Point mutations in an antibody Fv against a gamma-butyrobetaine hydroxylase-like domain

The target is a protein from Pseudomonadota that contains a gamma-butyrobetaine hydroxylase-like N-terminal domain, and the sequence used here may be just one domain of it.

Target sequence: MSLTTPLPARLTVHRQTRVLEIVFEDGASFRIPFELMRVYSPSAEVRGHGPGQETLQTGKREVLIDALEPVGNYAVQPTFSDGHDTGIFTWEYLYFLGAEQDRLWSEYLSRLAKAGANRETPVPQQGAGGTGGCGHGARHDH

The site draws on several parts of the target's chain. It takes in the N-terminal tail through Pro6, the loops and short helix from Pro42 to Pro51, the strands and turn from Glu69 to Gln77, a loop carrying Ile88 and Thr90, and the helix from Glu92 to Glu100.

The binder is an antibody Fv, and its starting sequences are: VH: EVQLVQSGAEVKKPGESLRISCKGSGYTFEGYFISWVRQMPGKGLEWMGRIFAYISSTNYSPSFQGHVTLSADKSISTAYLQWSSLKASDTAIYYCARIAEYYRLAFDSWGQGTLVTVSS VL: DIQMTQSPSSLSASVGDRVTITCRASQSVKKFFNWYQQKPGKAPKLLIYAASKLLSGVPSRFSGRLSGTDFTLTISSLQPEDFATYYCQQVYDVLSTFGQGTKVEIK

Predicted complex (target, then binder):
Amino acid sequence: MSLTTPLPARLTVHRQTRVLEIVFEDGASFRIPFELMRVYSPSAEVRGHGPGQETLQTGKREVLIDALEPVGNYAVQPTFSDGHDTGIFTWEYLYFLGAEQDRLWSEYLSRLAKAGANRETPVPQQGAGGTGGCGHGARHDH
Amino acid sequence: EVQLVQSGAEVKKPGESLRISCKGSGYTFEGYFISWVRQMPGKGLEWMGRIFAYISSTNYSPSFQGHVTLSADKSISTAYLQWSSLKASDTAIYYCARIAEYYRLAFDSWGQGTLVTVSS
Amino acid sequence: DIQMTQSPSSLSASVGDRVTITCRASQSVKKFFNWYQQKPGKAPKLLIYAASKLLSGVPSRFSGRLSGTDFTLTISSLQPEDFATYYCQQVYDVLSTFGQGTKVEIK
């Protein structure tokens, strides 16, 4: 069990295959789909503010990462092609996503199936506040 | 509701060991960092370090490295701050705080603090 | 290490006064910068994150501004409940640092 921060040696955005490649200095190497990052983004839109407040993300199959901005020396903040830019991904969270990606992906597909949703068609979100529906860059506030 | 509840006040002698705790509820504990912050009597806030419980990844302030140990037990949603040998200068209030990514990594929830008094 | 130089260390003001507290970072921290309020005997409370964004429930008399590496907290019309110590903080570096604090006393 590591007690030190996993440090990236290389980080590559592969737009053609829609994966983020991250190679850590300890030799761990992951190819993390942009879609997985988007649907598990550590943001209020996805996680909410408490248990049972998570919002199922749909229609994200084609999402790209348009920009990837460093936060100090310990995280990155991606801008996704759908306008989502509120997730800050630490090296630890990327390690978690990479290491657990098969389990997380299976859980996500199961959630889609149970909701009758899919990866191709976004389902509009409607809140009590009546947020104005922008077809991209929609406000995240749950 | 996000809550961090810390263990109670401690009175110790120099050279004794101590572990104080911070229990999180109302969120997925192991998916967030917990930071520890010291406040000596009449003084300001000092960041001590942080831990990510999923893999027990830690970062320490240079001022505290080697003096304290951060650990966590994700099965009971608890972070720990530990000394193997207390000094009188460790007398302070110790806070735990959660780092919230969606508030640009601000510390959005704080424990109530644990007073540690070290006196001969 | 990124140092946060906060000033003044203390001030006294009357109810209704405009109060400004400044904090200078030793290098750019972009918007990874926060303000906290701490009342005696209580844990700190987040007021402002991302340099200028008020947390829900914080009165609109509080505001934050940044210019380069200079950050300001302004209380536009000081109220009796604003007696407290205020701390700035950067979280751009993994080694987070706080300013020294500014104690605000109401005359």
């Amino acid at each position: 069990m590591s007690l030190t921060t996993p440090l990236p040696a290389r980080l590559t955005v592969h737009r053609q295959t829609r994966v983020l490649e991250i190679v850590f200095e300890d030799g761990a190497s992951f190819r993390i789909p942009f879609e997985l990052m988007r649907v598990y983004s550590p943001s209020a839109e996805v996680r909410g503010h408490g248990p049972g407040q998570e919002t199922l993300q749909t229609g994200k199959r084609e999402v790209l990462i348009d920009a990837l901005e460093p936060v100090g020396n310990y995280a990155v903040q991606p801008t996704f092609s759908d306008g989502h830019d509120t997730g800050i991904f630490t090296w630890e969270y990327l390690y978690f996503l990479g290491a657990e990606q098969d389990r997380l992906w299976s859980e996500y597909l199961s959630r889609l199936a149970k909701a009758g949703a899919n990866r191709e068609t976004p389902v509009p979100q409607q809140g009590a506040g009546g947020t104005g529906g922008c077809g991209h860059g929609a406000r995240h506030d749950h | 509701e996000v809550q961090l509840v810390q263990s109670g006040a401690e009175v110790k002698k120099p050279g004794e060991s101590l572990r104080i705790s911070c229990k999180g509820s109302g969120y997925t504990f192991e998916g967030y960092f917990i930071s520890w912050v010291r406040q000596m009597p009449g003084k300001g806030l000092e960041w001590m370090g942080r831990i990510f419980a999923y893999i027990s990844s830690t970062n320490y302030s240079p001022s505290f490295q080697g003096h304290v140990t951060l650990s966590a037990d994700k099965s009971i949603s608890t972070a720990y701050l530990q000394w193997s040998s207390l000094k009188a200068s460790d007398t302070a209030i110790y806070y735990c705080a959660r780092i919230a990514e969606y508030y640009r990594l601000a510390f959005d929830s704080w424990g109530q603090g644990t007073l540690v008094t070290v006196s001969s | 290490d990124i140092q946060m130089t906060q000033s003044p260390s203390s001030l006294s003001a009357s109810v209704g006064d405009r109060v400004t507290i400044t904090c200078r970072a030793s290098q750019s921290v972009k918007k990874f910068f926060n303000w906290y309020q701490q009342k005696p005997g209580k844990a700190p409370k987040l007021l402002i994150y991302a340099a200028s964004k008020l947390l829900s429930g914080v009165p609109s008399r509080f505001s934050g501004r940044l210019s380069g590496t200079d950050f300001t907290l302004t209380i536009s019309s000081l109220q009796p409940e604003d007696f407290a110590t205020y701390y700035c903080q950067q979280v751009y570096d993994v080694l987070s640092t706080f300013g020294q604090g500014t104690k605000v006393e109401i005359k």

Residues are numbered sequentially along each chain, with no antibody numbering scheme. At the start, the heavy chain meets the target's tail and both helices, while the light chain lies against the stretch from Glu69 to Tyr74, and both reach Ile88. Each mutant is compared with the incumbent, the best design up to that point. Nothing here was measured: structures and effects on binding are all computed predictions.

The first mutant, light-chain Tyr92→Phe, leaves predicted binding about where it was. The tyrosine in CDR-L3 rests against the target's Val71 and Gly72. Phenylalanine keeps Gly72, lets go of Val71 and makes a backbone hydrogen bond to the target's Tyr74. Elsewhere, the salt bridge from heavy-chain Glu101 to the target's Arg47 drops out. The hydroxyl seems dispensable, but removing it brings no advantage, so the starting design remains the incumbent.

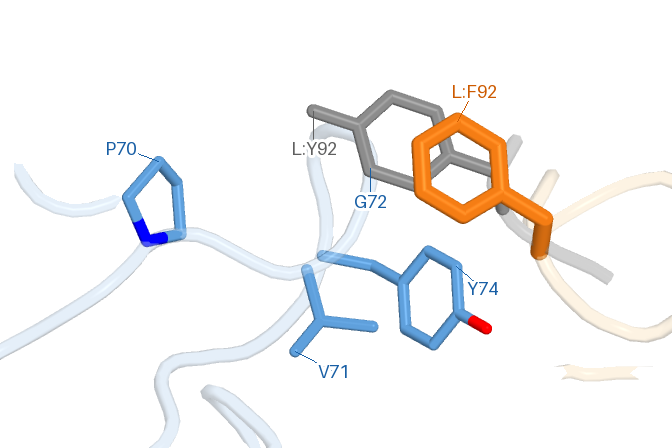
Light-chain Tyr92→Phe near the target's Val71, Gly72 and Tyr74, with the old side chain in gray, the new one in orange and target residues in blue. The close-ups each come from a single predicted structure, whose polar contacts are dashed; a bond that most other predictions lack is treated as absent in the text.

Heavy-chain Ile55→Leu gives neither a predicted gain nor a loss. In CDR-H2, isoleucine contacts the target's Pro6, and leucine extends that to Glu92 and Tyr95. Heavy-chain Arg50 picks up a salt bridge to that same Glu92 and heavy-chain Val2 meets the target's Pro51, but heavy-chain Ser57 loses its hold on Glu92, hydrogen bond included. The changes may simply cancel, and isoleucine stays.

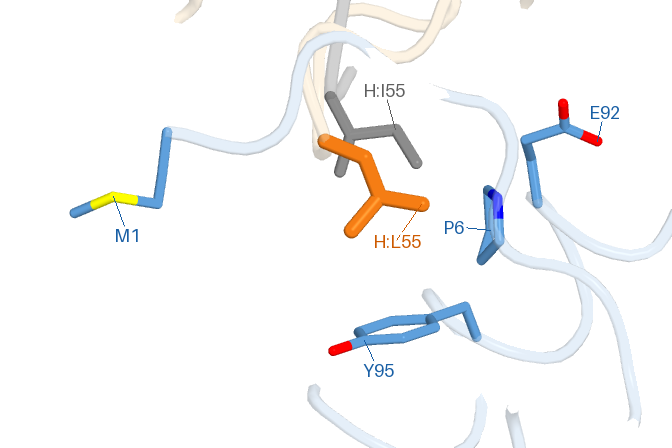
Heavy-chain Ile55→Leu with the target's Met1, Pro6, Glu92 and Tyr95.

With heavy-chain Arg50→Tyr, the prediction is again much the same. This CDR-H2 arginine only grazes the target's Tyr74 and Glu92, and tyrosine just brushes Glu92. The bridge between heavy-chain Glu101 and the target's Arg47 goes, as does the contact of light-chain Tyr92 with the target's Val71. Neither side chain is closely engaged in this background, which may be why the charge can go unmissed. The mutation is not kept.

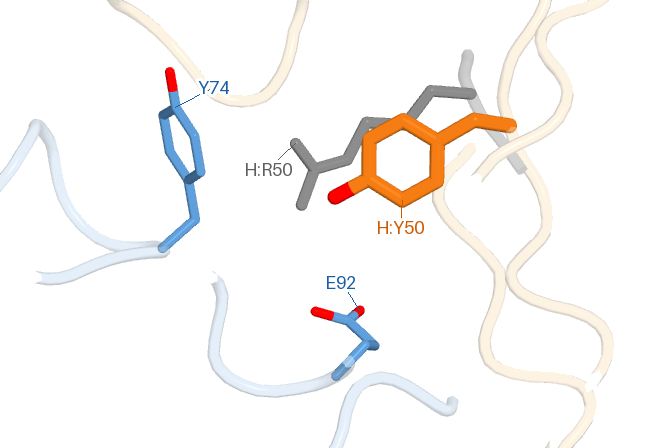
Heavy-chain Arg50→Tyr beside the target's Tyr74 and Glu92.

Heavy-chain Thr58→Asn is predicted to be neutral. Threonine hydrogen-bonds to the backbone of the target's Leu3, in part through its own main chain, whereas asparagine has a backbone hydrogen bond with Thr5. One polar attachment to the tail replaces another, apparently on even terms, and the incumbent stands.

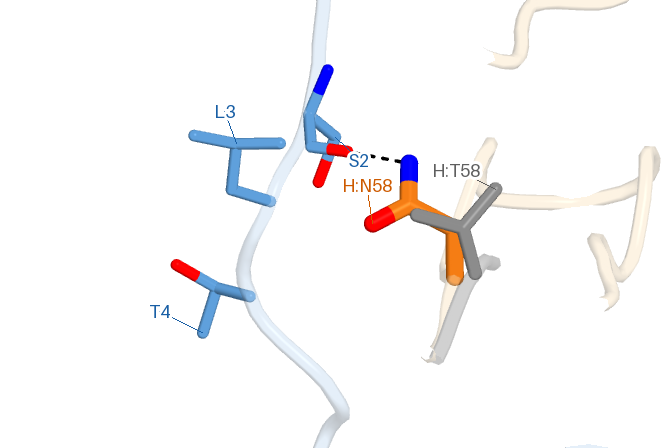
Heavy-chain Thr58→Asn alongside the target's Ser2, Leu3 and Thr4.

Heavy-chain Ile55→Asp brings a large predicted loss. The isoleucine lies against the target's Pro6, but the aspartate mutant cannot be placed reliably, so there are no new contacts to read. Since leucine is tolerated here, the likely inference is that the position needs a nonpolar side chain. A carboxylate would be poorly solvated against proline and could be repelled by the target's nearby Glu92. The mutation is discarded.

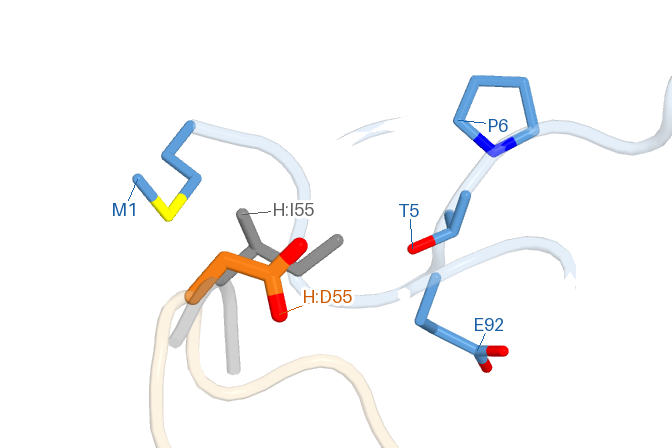
Heavy-chain Ile55→Asp with the target's Thr5, Pro6 and Glu92.

Heavy-chain Tyr32→Trp makes no real difference to predicted binding. The CDR-H1 tyrosine is at the fringe of the target's Arg47, and the larger indole makes proper contact with it. Aromatic rings often pair well with arginine, but the closer approach earns nothing here, and tyrosine is retained.

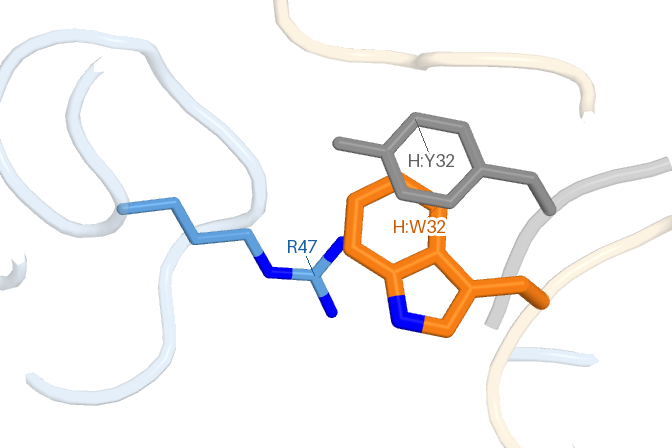
Heavy-chain Tyr32→Trp next to the target's Arg47.

For heavy-chain Tyr102→Thr, the predicted result is level with the incumbent. In CDR-H3, the tyrosine covers the target's Ser43, Ala44 and His49. Threonine holds the first two and trades His49 for Arg47. Heavy-chain Arg104 also settles against the target's Ile88, while light-chain Tyr92 leaves the target's Val71. A much smaller residue evidently can serve here, although the mutation is not carried forward.

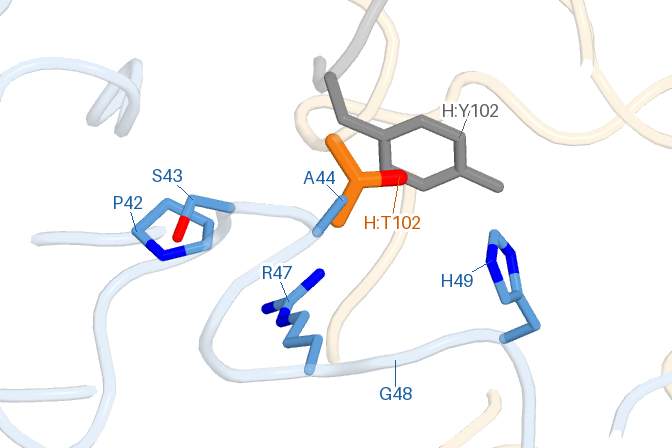
Heavy-chain Tyr102→Thr among the target's Ser43, Ala44, Arg47 and His49.

Light-chain Asp93→Ile produces a predicted loss and is dropped. The CDR-L3 aspartate has only glancing contact with the target's Asn73 and Tyr74, and the mutant yields no dependable model of the complex. Such faint contact does not account for the result. The aspartate may help shape its loop in a way that a branched hydrophobic residue cannot.

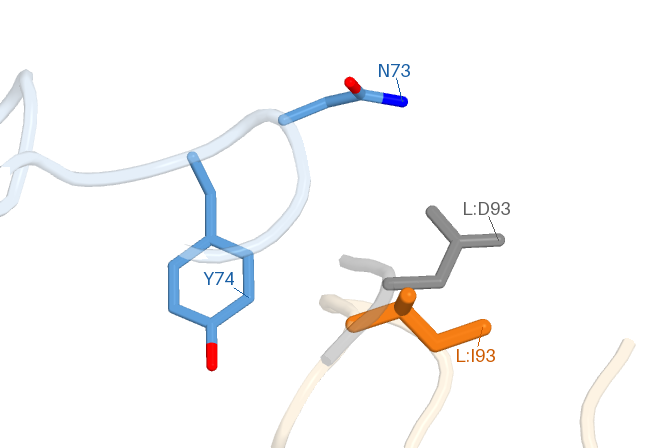
Light-chain Asp93→Ile near the target's Asn73 and Tyr74.

Heavy-chain Gly26→Ser has no appreciable predicted effect. Glycine and serine alike sit at the edge of CDR-H1, just within reach of the target's Pro51. Heavy-chain Arg104 again comes against the target's Ile88, and again there is no benefit. The position looks peripheral, and glycine stays.

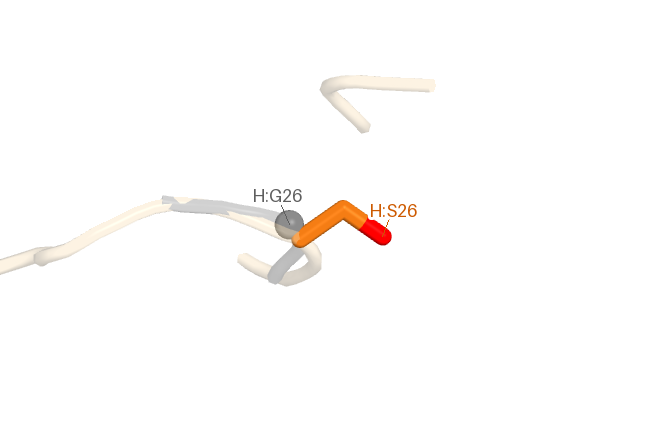
Heavy-chain Gly26→Ser, with the old binder laid onto the new pose and no target residue close enough to be drawn.

Predicted binding holds steady with heavy-chain Ser57→Asn. The CDR-H2 serine touches and hydrogen-bonds to the target's Glu92. Asparagine does the same and also reaches the tail, contacting Leu3 and hydrogen-bonding to Thr5, while light-chain Tyr92 loses the target's Val71. Exposed hydrogen bonds often just replace bonds to water, which could explain why the fuller network is not enough to displace the incumbent.

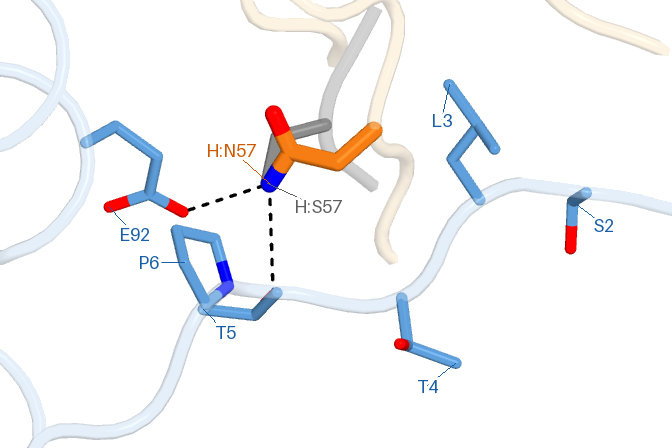
Heavy-chain Ser57→Asn with the target's Leu3, Thr5 and Glu92.

Heavy-chain Arg104→Tyr delivers a large predicted gain. In the incumbent, this CDR-H3 arginine does little more than skim the target's Gln77. Tyrosine lies against Ile88, a hydrophobic target residue already contacted by heavy-chain Leu105 and light-chain Phe32. Heavy-chain Arg50 also forms a salt bridge to the target's Glu92.

That bridge appeared with heavy-chain Ile55→Leu without a net gain, and the arginine at heavy-chain 104 has reached Ile88 in other mutants to no effect. The better explanation is probably the side chain itself: a neutral aromatic ring can cover a nonpolar surface without the cost of partly burying a charge. This mutant becomes the incumbent.

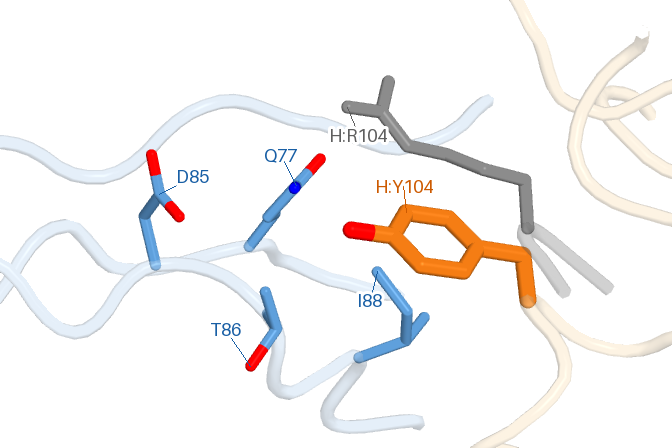
Heavy-chain Arg104→Tyr with the target's Gln77, Thr86 and Ile88.

On that background, heavy-chain Glu101→Met comes out as a predicted loss. The CDR-H3 glutamate touches the target's Pro42 and forms the salt bridge with Arg47. Methionine keeps Pro42 and adds Thr90 and Tyr93, but cannot pair with the charge. Heavy-chain Tyr103 gains a hydrogen bond to the target's His49, and heavy-chain Tyr102 loses the target's Ala44. The acid seems to suit this spot better than extra nonpolar contact does, although the bridge vanished from earlier mutants without penalty and may not be the whole story. Glutamate is kept.

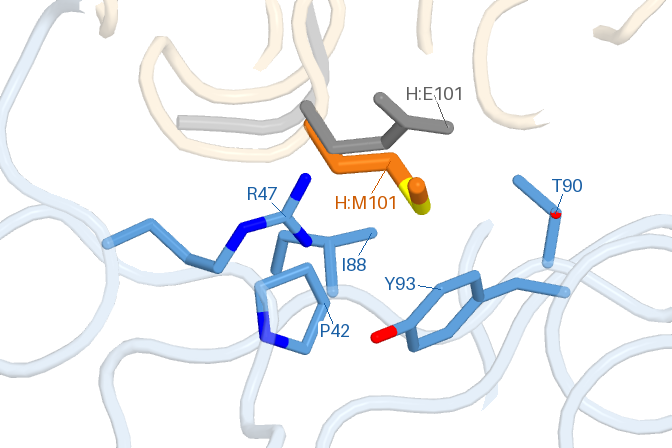
Heavy-chain Glu101→Met among the target's Pro42, Arg47, Thr90 and Tyr93.

A large predicted loss follows light-chain Asp93→Arg. Arginine is as loosely engaged as the aspartate, brushing the target's Gly72 and Tyr74 in place of Asn73 and Tyr74. Over in CDR-H3, a main-chain hydrogen bond between heavy-chain Tyr102 and the target's Pro42 is lost. The local contacts again explain little. Both isoleucine and arginine remove the negative charge and add bulk, so the aspartate may matter through loop conformation or overall electrostatics. It stays in place.

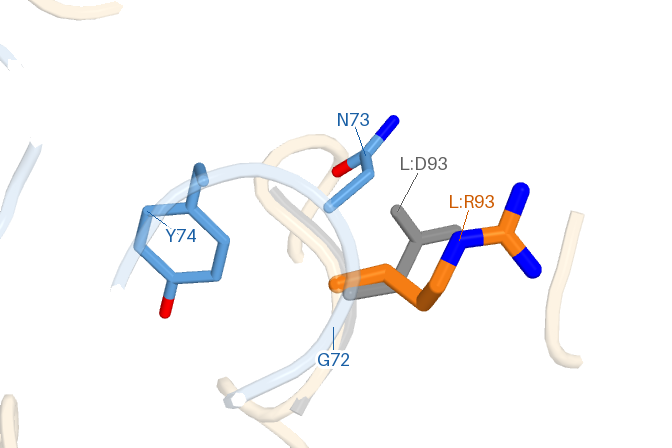
Light-chain Asp93→Arg beside the target's Gly72, Asn73 and Tyr74.

Heavy-chain Gly31→Ile yields a predicted gain. The CDR-H1 glycine has no consistent contact with the target, whereas isoleucine reaches Phe96, on the helix that heavy-chain Tyr54 already leans against. The hydrogen bond from heavy-chain Asn59 to the target's Thr5 is lost, but covering more of an aromatic surface with an aliphatic side chain seems to outweigh that. The mutation joins heavy-chain Tyr104 in the new incumbent.

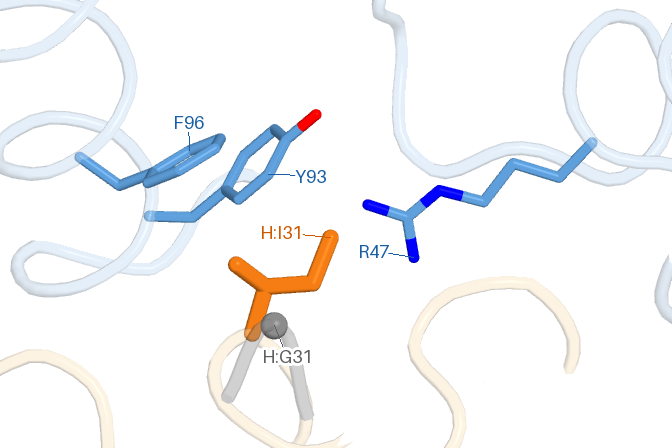
Heavy-chain Gly31→Ile with the target's Arg47, Tyr93 and Phe96.

Heavy-chain Leu105→Arg registers a predicted loss. The CDR-H3 leucine sits against the target's Tyr74 and Ile88, and arginine touches the same residues. The differences show up around it: heavy-chain Arg50 leaves the target's Tyr74, heavy-chain Glu101 loses its bridge to Arg47, and heavy-chain Tyr102 loses its main-chain bond to Pro42. A long, charged side chain on this nonpolar patch probably unsettles the seating of the loop. Leucine is retained.

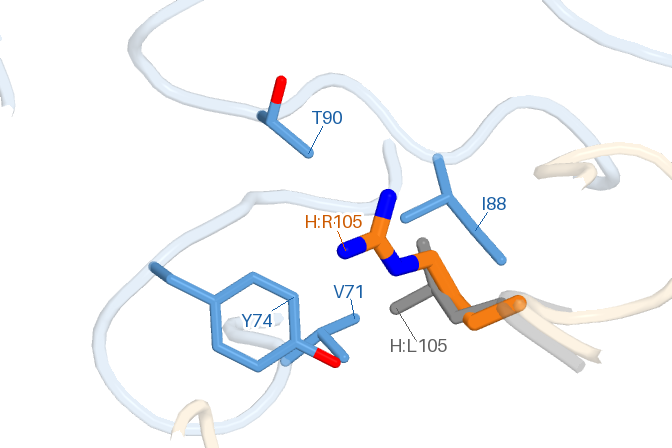
Heavy-chain Leu105→Arg with the target's Val71, Tyr74, Ile88 and Thr90.

The best design overall therefore carries heavy-chain Arg104→Tyr and Gly31→Ile, with the light chain unchanged. It shows a large predicted gain over the start, and its interface is modelled with confidence.

Its sequences are: VH: EVQLVQSGAEVKKPGESLRISCKGSGYTFEIYFISWVRQMPGKGLEWMGRIFAYISSTNYSPSFQGHVTLSADKSISTAYLQWSSLKASDTAIYYCARIAEYYYLAFDSWGQGTLVTVSS VL: DIQMTQSPSSLSASVGDRVTITCRASQSVKKFFNWYQQKPGKAPKLLIYAASKLLSGVPSRFSGRLSGTDFTLTISSLQPEDFATYYCQQVYDVLSTFGQGTKVEIK

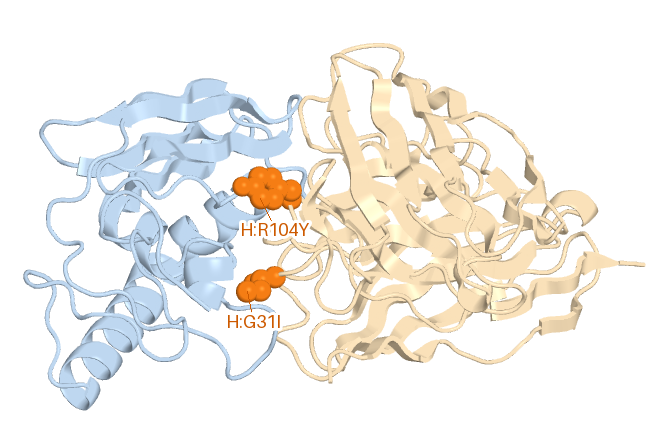
The whole final complex, with the target in pale blue, the binder in pale orange and the side chains that differ from the start as orange spheres.

For this target, the predictions favor covering the nonpolar patches with uncharged side chains. The target's Ile88 and Tyr74 are best served by an aromatic at heavy-chain 104 and leucine at heavy-chain 105, with light-chain Phe32 and Val94 alongside. Its Phe96 takes an aliphatic residue at heavy-chain 31 together with heavy-chain Tyr54, and its Pro6 accepts isoleucine or leucine at heavy-chain 55.

Around those patches, the predictions favor keeping glutamate at heavy-chain 101, opposite the target's Arg47, and aspartate at light-chain 93, despite how little it touches. The final model also pairs heavy-chain Arg50 with the target's Glu92 and light-chain Lys30 with its Glu69, though the former was replaceable at the start and the latter was never varied. The substitutions tried at heavy-chain 26, 32, 57, 58 and 102 and light-chain 92 are tolerated without predicted benefit, even where they add contacts. What the predictions argue against is putting charge on the nonpolar patches, as with aspartate at heavy-chain 55 or arginine at heavy-chain 104 or 105, and assuming that a residue is free to change because it makes little contact.